# Fitting a minibinder to a sulfur carrier protein

The surface this binder covers is a patch of strands and loops, with exposed hydrophobic side chains bordered by charged ones. It belongs to the molybdopterin synthase sulfur carrier subunit from Verrucomicrobiota, and the 72-residue binder lays its first two helices against it. All structures and effects described here come from a model and have not been verified by experiment.

Target: MTVKILFFSLLREIVGKEEVELQVNFEPCTVGSILNQVYIQWPSLKDWDSSILISLDLDYVNREVEVVDGQVIALMPPLQGG

Starting binder: MKEIYTRQEIRDLIDLVLDTGAKYGVPITPGQLKVLIVLAKAIGESEDRLFSREEAQKLVRAVDEIKEVAAQ

Each mutant is built from, and compared with, the best design so far, called the reference.

## 1. Leu36Ala + Ala62Val + Asp64Glu

This mutant is predicted to be tolerated, and the reference stays. Shortening Leu36 in helix 2 removes most of its packing against the target's Met76, apparently at little cost. The helix 3 positions, 62 and 64, have no lasting target contact before or after.

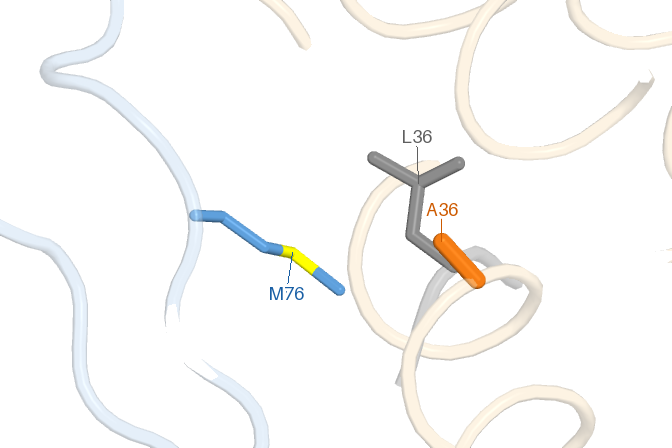
Leu36Ala beside the target's Met76, with the old side chain gray, the new one orange and target residues blue. Only one of the repeated predictions is pictured each time, with dashes for its possible hydrogen bonds; the text follows the consensus of the predictions, so the two can differ.

## 2. Gln8Lys + Leu36Ala + Lys41Tyr

The model predicts a strongly advantageous combination, and it becomes the reference. In helix 2, Tyr41 keeps the lysine's contacts with target Asp57 and Leu58 and also reaches Val72. A broad ring covering hydrophobic surface is the likeliest source of the gain, since Lys8 loses a hydrogen bond to target Glu18 and Ala36 only grazes target Met76.

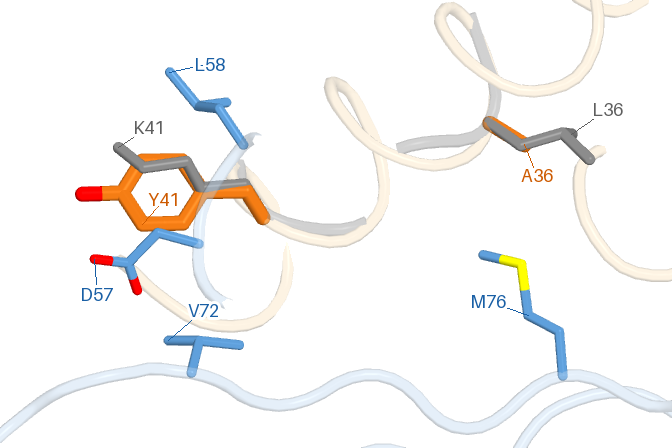
Lys41Tyr and Leu36Ala with target Asp57, Leu58, Val72 and Met76.

## 3. Lys8Gln + Tyr41Phe + Ile43Val

These mutations are predicted to be tolerated, leaving the reference unchanged. Phe41 covers the same target residues as tyrosine, suggesting that the ring matters more than the hydroxyl. Gln8 regains its hydrogen bond to target Glu18, while Val43, like isoleucine, only brushes target Leu6.

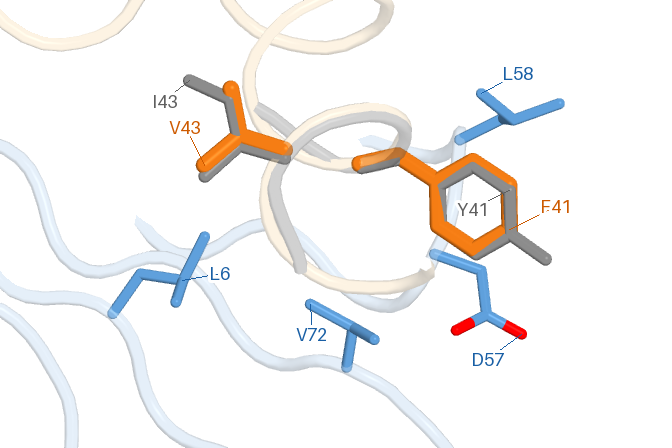
Tyr41Phe and Ile43Val with target Leu6, Asp57, Leu58 and Val72.

## 4. Lys34Gly + Ala36Leu + Tyr41Lys

The predicted effect is severely damaging. Leu36 packs against target Met76 again, but Lys41 falls short of Val72. Gly34 gives up a hydrogen bond to the target's Leu58 backbone and may also loosen helix 2, so either loss could contribute.

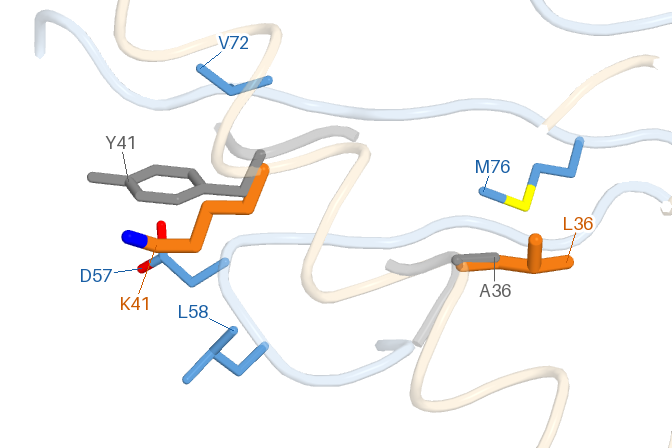
Tyr41Lys and Ala36Leu with target Asp57, Leu58, Val72 and Met76.

## 5. Asp12Trp + Tyr41Asp + Ile43Met

This set is predicted to be highly damaging. Trp12 gives up the salt bridge to target Arg12. Short, charged Asp41 retains only target Leu58 and brings an acid close to Asp57. Met43 finds target Phe8, evidently without compensating.

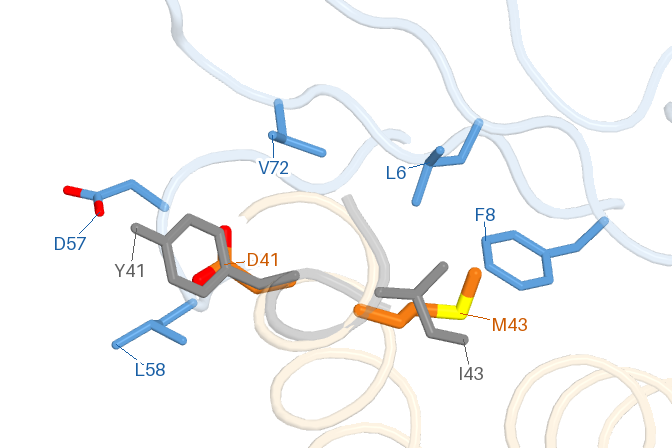
Tyr41Asp and Ile43Met with target Leu6, Phe8, Asp57, Leu58 and Val72.

## 6. Asp15Gly + Leu18Arg + Gly44Phe

Together these are predicted to be severely damaging, and the binder has no reliable placement. In helix 1, Asp15 had bonded to the target's Ser9 backbone and Arg12, while Leu18 rested against Ser9 and Met76. Gly44's backbone had bonded to target Lys4. Removing an anchor, burying a charge or crowding a close approach could each be responsible.

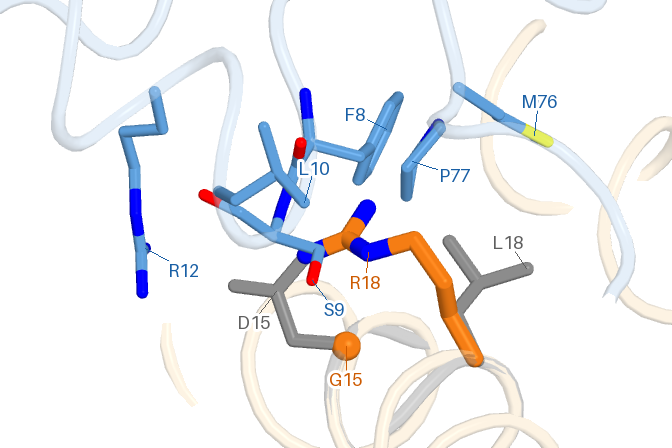
Leu18Arg and Asp15Gly overlaid on the reference pose, with target Phe8, Ser9, Arg12 and Met76.

## 7. Asp12Ala + Lys34Arg + Tyr41Arg

The model rates this mutant as very damaging. Arg41 forms a salt bridge with target Asp57 but leaves Val72 uncovered, and Ala12 loses the salt bridge to target Arg12. Arg34 preserves the hydrogen bond to the target's Leu58 backbone, making it the least likely cause.

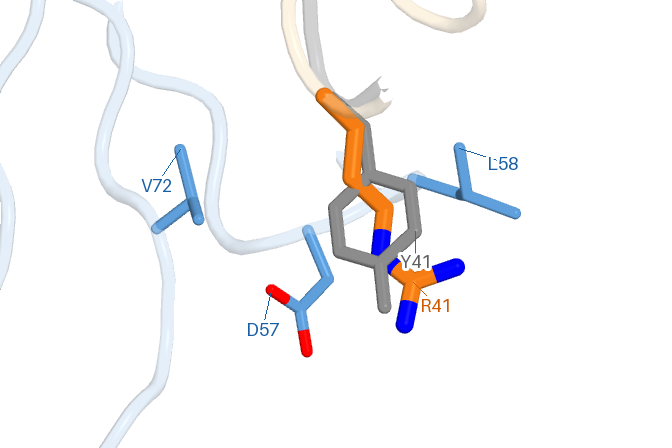
Tyr41Arg with target Asp57, Leu58 and Val72.

## 8. Pro30Ala + Val38Ala + Tyr41Arg

Here the prediction is heavily damaging. Arg41 again trades target Val72 for a salt bridge to Asp57. Ala38 pulls back from target Leu58, and Lys34 loses its bond to that residue's backbone. Position 30 stays clear of the target. Charge pairing at 41 seems a poor substitute for a ring, though neither arginine mutant isolates it.

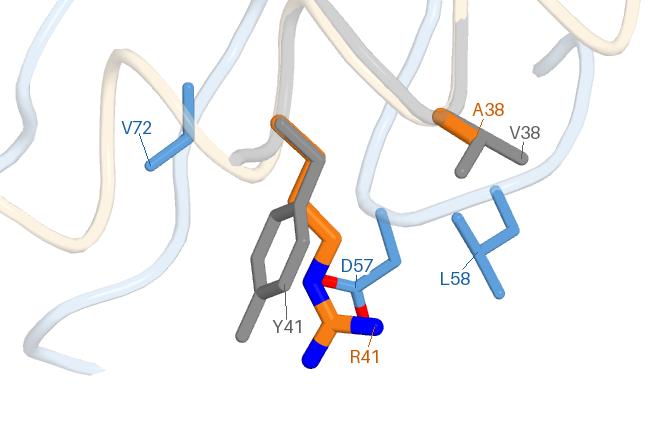
Tyr41Arg and Val38Ala with target Asp57, Leu58 and Val72.

## 9. Leu33Val + Ala36Ser + Tyr41Asn

A damaging effect is predicted. Small, polar Asn41 touches target Asp57 and Leu58 but misses Val72, and Val38 loses its packing on Leu58. Val33 gains contact with target Leu79, while Ser36 remains at the fringe of Met76. Thinner cover around target Leu58 and Val72 may explain the decline.

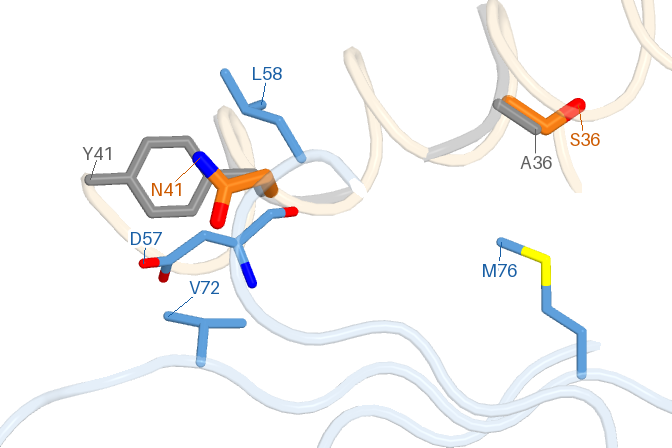
Tyr41Asn and Ala36Ser with target Asp57, Leu58, Val72 and Met76.

## 10. Arg7Met + Lys8Gln + Ala36Leu

This mutant is predicted to be advantageous and becomes the reference. Leu36 restores packing on target Met76, and Ile43 now settles against target Leu6. Met7, in helix 1, gives up a salt bridge to target Glu19 but also removes a positive charge near Lys4. Gln8 only skims target Arg12 and Glu18, and Arg11 loses its bonds to Glu18. Better packing and less repulsion plausibly outweigh the lost bonds.

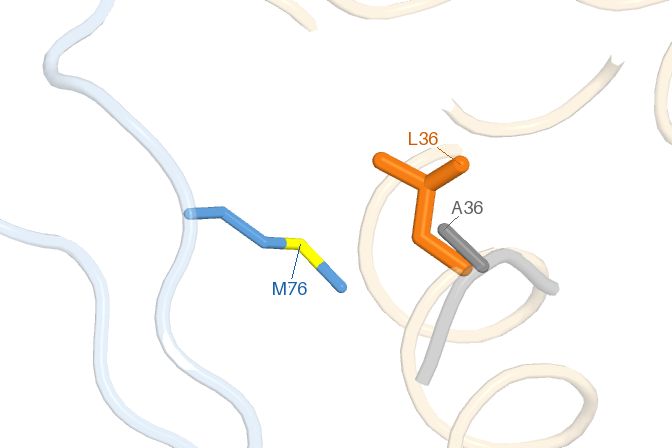
Ala36Leu beside target Met76.

## 11. Arg11Glu + Leu36Val + Tyr41Phe

The combination is predicted to be strongly damaging. Glu11, in helix 1, swaps a salt bridge with target Glu19 for one with Arg12, but sits against the like-charged Glu18. Val36 retreats from target Met76, while Phe41 keeps the ring's contacts. Phe41 and a smaller residue at 36 appeared in tolerated mutants, so the charge reversal is the main suspect.

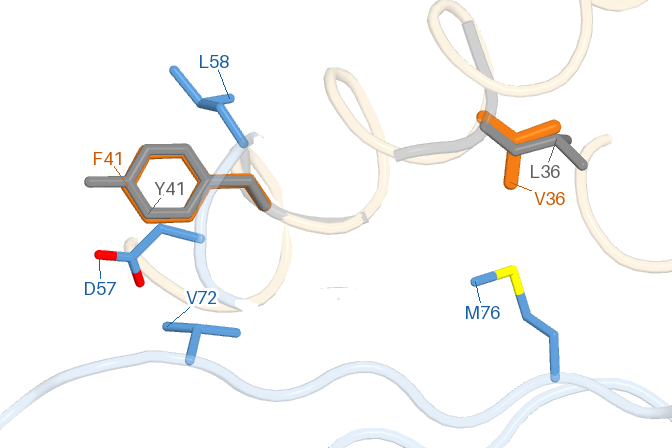
Tyr41Phe and Leu36Val with target Asp57, Leu58, Val72 and Met76.

## 12. Asp15Leu + Ile28Val + Tyr41Glu

The predicted result is severely damaging, with no dependable binding position. Leucine cannot reproduce Asp15's polar bonds to target Ser9 and Arg12, and Glu41 would replace the ring with an acid near target Asp57. Val28 trims the loop residue that leaned on target Leu79, probably a milder change.

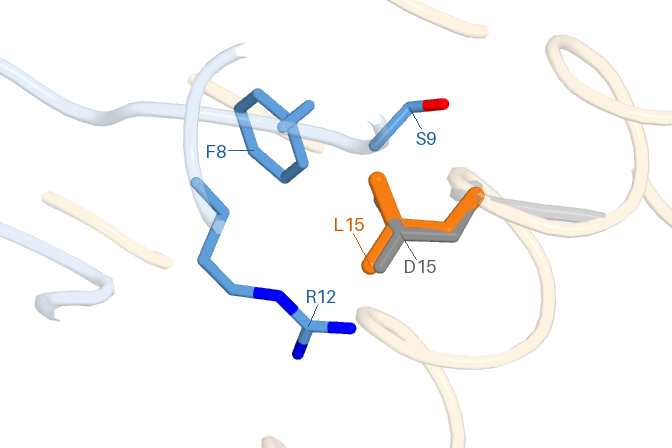
Asp15Leu overlaid on the reference pose, with target Phe8, Ser9 and Arg12.

## 13. Leu18Phe + Ile28Thr + Tyr41Leu

These mutations are predicted to be very damaging. Phe18 adds target Phe8 and Pro77 to its contacts, and Thr28 still meets Leu79. However, Leu41 touches only target Asp57, and binder Leu36 and Ile43 lose their packing. Hydrophobicity alone may be insufficient at 41, or the bulkier Phe18 may push helix 2 away.

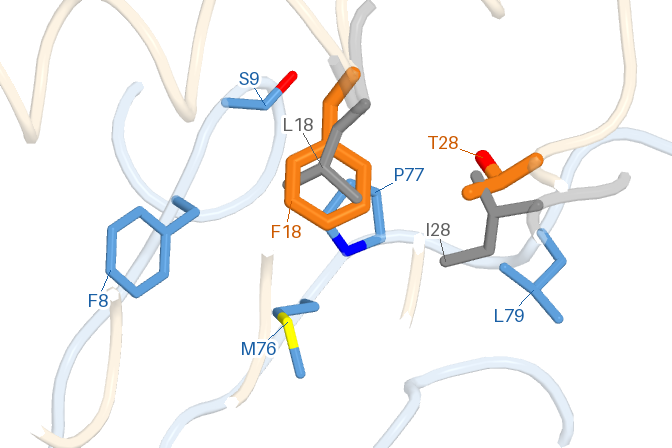
Leu18Phe and Ile28Thr with target Phe8, Ser9, Met76, Pro77 and Leu79.

## 14. Asp12Arg + Lys34Pro + Ile43Arg

The model finds this set severely damaging and cannot place the binder with confidence. The new arginine at 12 would face the target's own Arg12. Proline removes Lys34's bond to the target's Leu58 backbone and could kink helix 2, while Arg43 puts a charge where isoleucine packed on target Leu6.

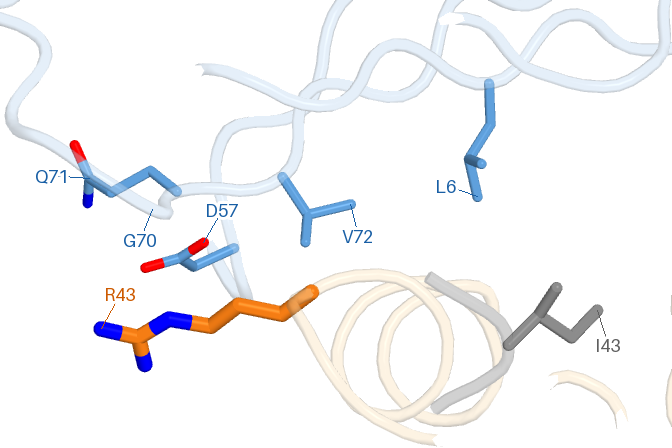
Ile43Arg overlaid on the reference pose, with target Leu6, Asp57 and Val72.

## 15. Gln8Phe + Asp15Glu + Val26Arg

This mutant is predicted to be damaging. Glu15 keeps the bonds to target Ser9 and Arg12, but its extra length may displace its neighbors: binder Arg11 leaves target Glu19 and approaches the like-charged Arg12. Binder Leu18 also loses target Ser9, and Ile43 loses Leu6. The new Phe8 and Arg26 make little or no target contact.

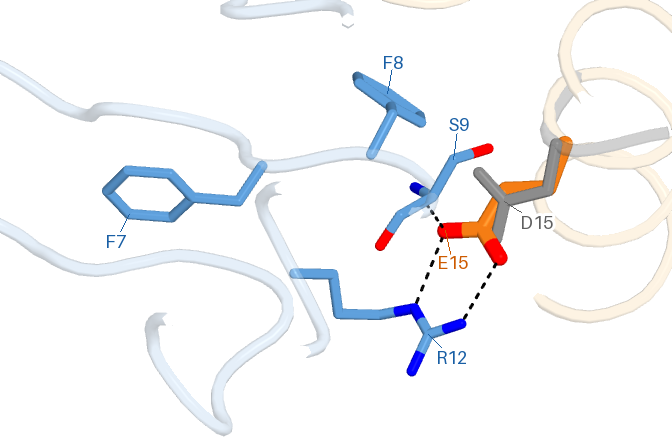
Asp15Glu with target Phe7, Phe8, Ser9 and Arg12.

## 16. Asp15Arg + Leu33Phe + Val38Ala

A severely damaging outcome is predicted, without a convincing bound arrangement. Arg15 would turn the attraction to target Arg12 into repulsion, consistent with this site needing an acid. Phe33 also enlarges the side chain against target Tyr60, while Ala38 shortens one that was only grazing Leu58.

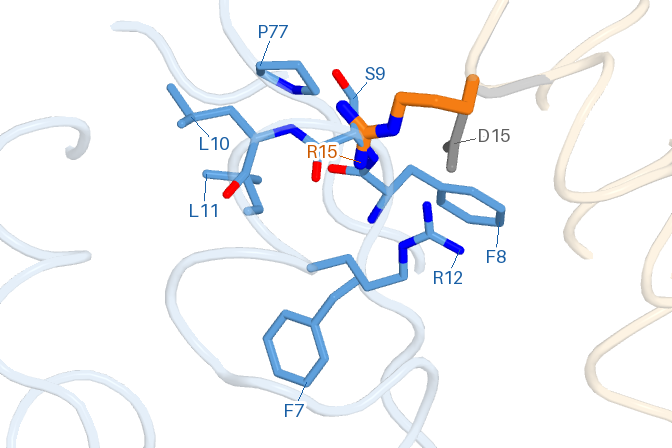
Asp15Arg overlaid on the reference pose, with target Phe8, Ser9, Arg12 and Pro77.

## 17. Leu18Ile + Ala22Gly + Ile37Lys

The prediction for this trio is damaging. Lys37, in helix 2, bonds to the target's Leu58 backbone but loses Ser55 and brings a charge against hydrophobic Leu58 and Tyr60. Ile18 extends its contacts to target Pro77 and Leu79. Gly22 stays off the target but may weaken helix 1, so the cause remains uncertain.

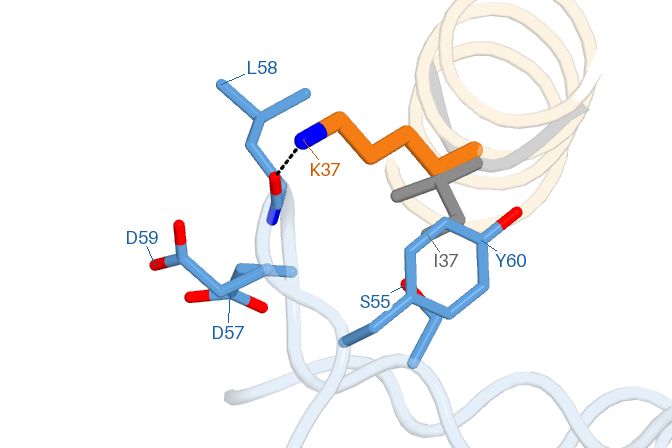
Ile37Lys with target Ser55, Asp57, Leu58, Asp59 and Tyr60.

## 18. Ile4Lys + Ile28Phe + Ala40Gln

This mutant is predicted to be highly damaging. Ala40 had fitted against target Phe8, and the longer Gln40 also reaches Leu6 and bonds to the Phe7 and Glu18 backbones. Phe28 leaves target Leu79 for Met76 and Tyr60, while Lys4 on the binder makes no steady contact. The binder shifts, probably to accommodate the added bulk, breaking Arg11's bridge to target Glu19 and Asp15's bond to the Ser9 backbone.

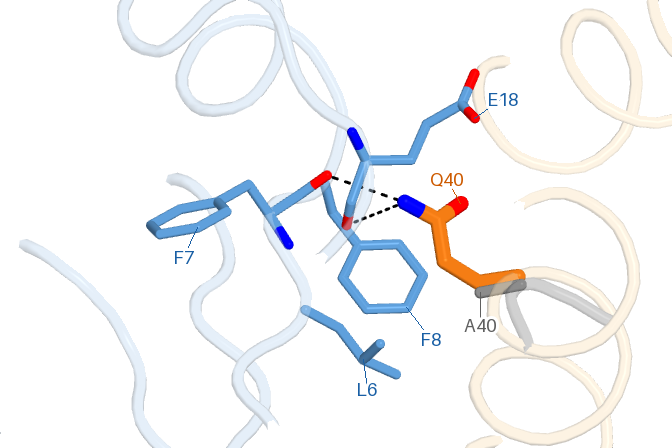
Ala40Gln with target Leu6, Phe7, Phe8 and Glu18, with the reference binder overlaid on the mutant's pose.

## What this target wants

The best design is mutant 10, which differs from the start only by Arg7Met + Lys41Tyr. It is predicted to be far better than the starting binder, with a confidently modelled interface.

Final binder: MKEIYTMQEIRDLIDLVLDTGAKYGVPITPGQLKVLIVLAYAIGESEDRLFSREEAQKLVRAVDEIKEVAAQ

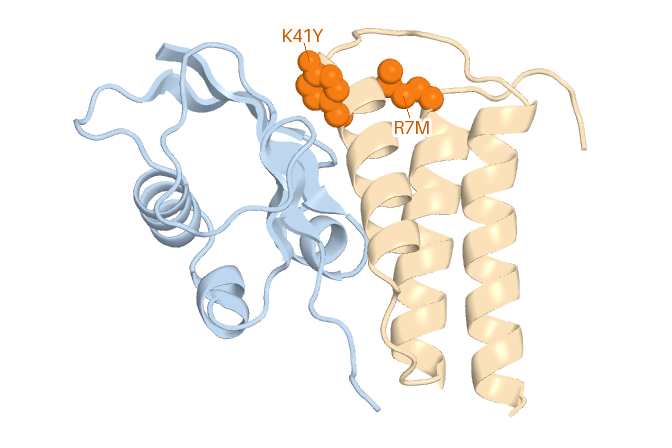
The final complex, with the target pale blue, the binder pale orange and side chains that differ from the start as orange spheres.

The predictions favor an aromatic ring at binder position 41, spanning target Asp57, Leu58 and Val72. On helix 1, they favor Asp15 facing target Ser9 and Arg12, and positive Arg11 beside Glu18 and Glu19.

Hydrophobic side chains carry most of the remaining modelled interface: Ile14 and small Ala40 on target Phe8, Leu18 and Leu36 on Met76, Ile28 on Leu79, Leu33 and Ile37 on Tyr60, and Ile43 on Leu6. Binder Asp19, Lys34 and Gly44 add hydrogen bonds at the edges.

Because mutations came in groups, individual assignments remain inferences. Still, the predictions argue against nonaromatic residues at 41, reversed charges at 11 or 15, charges on hydrophobic patches, extra bulk at 40, and new glycines or prolines within the helices.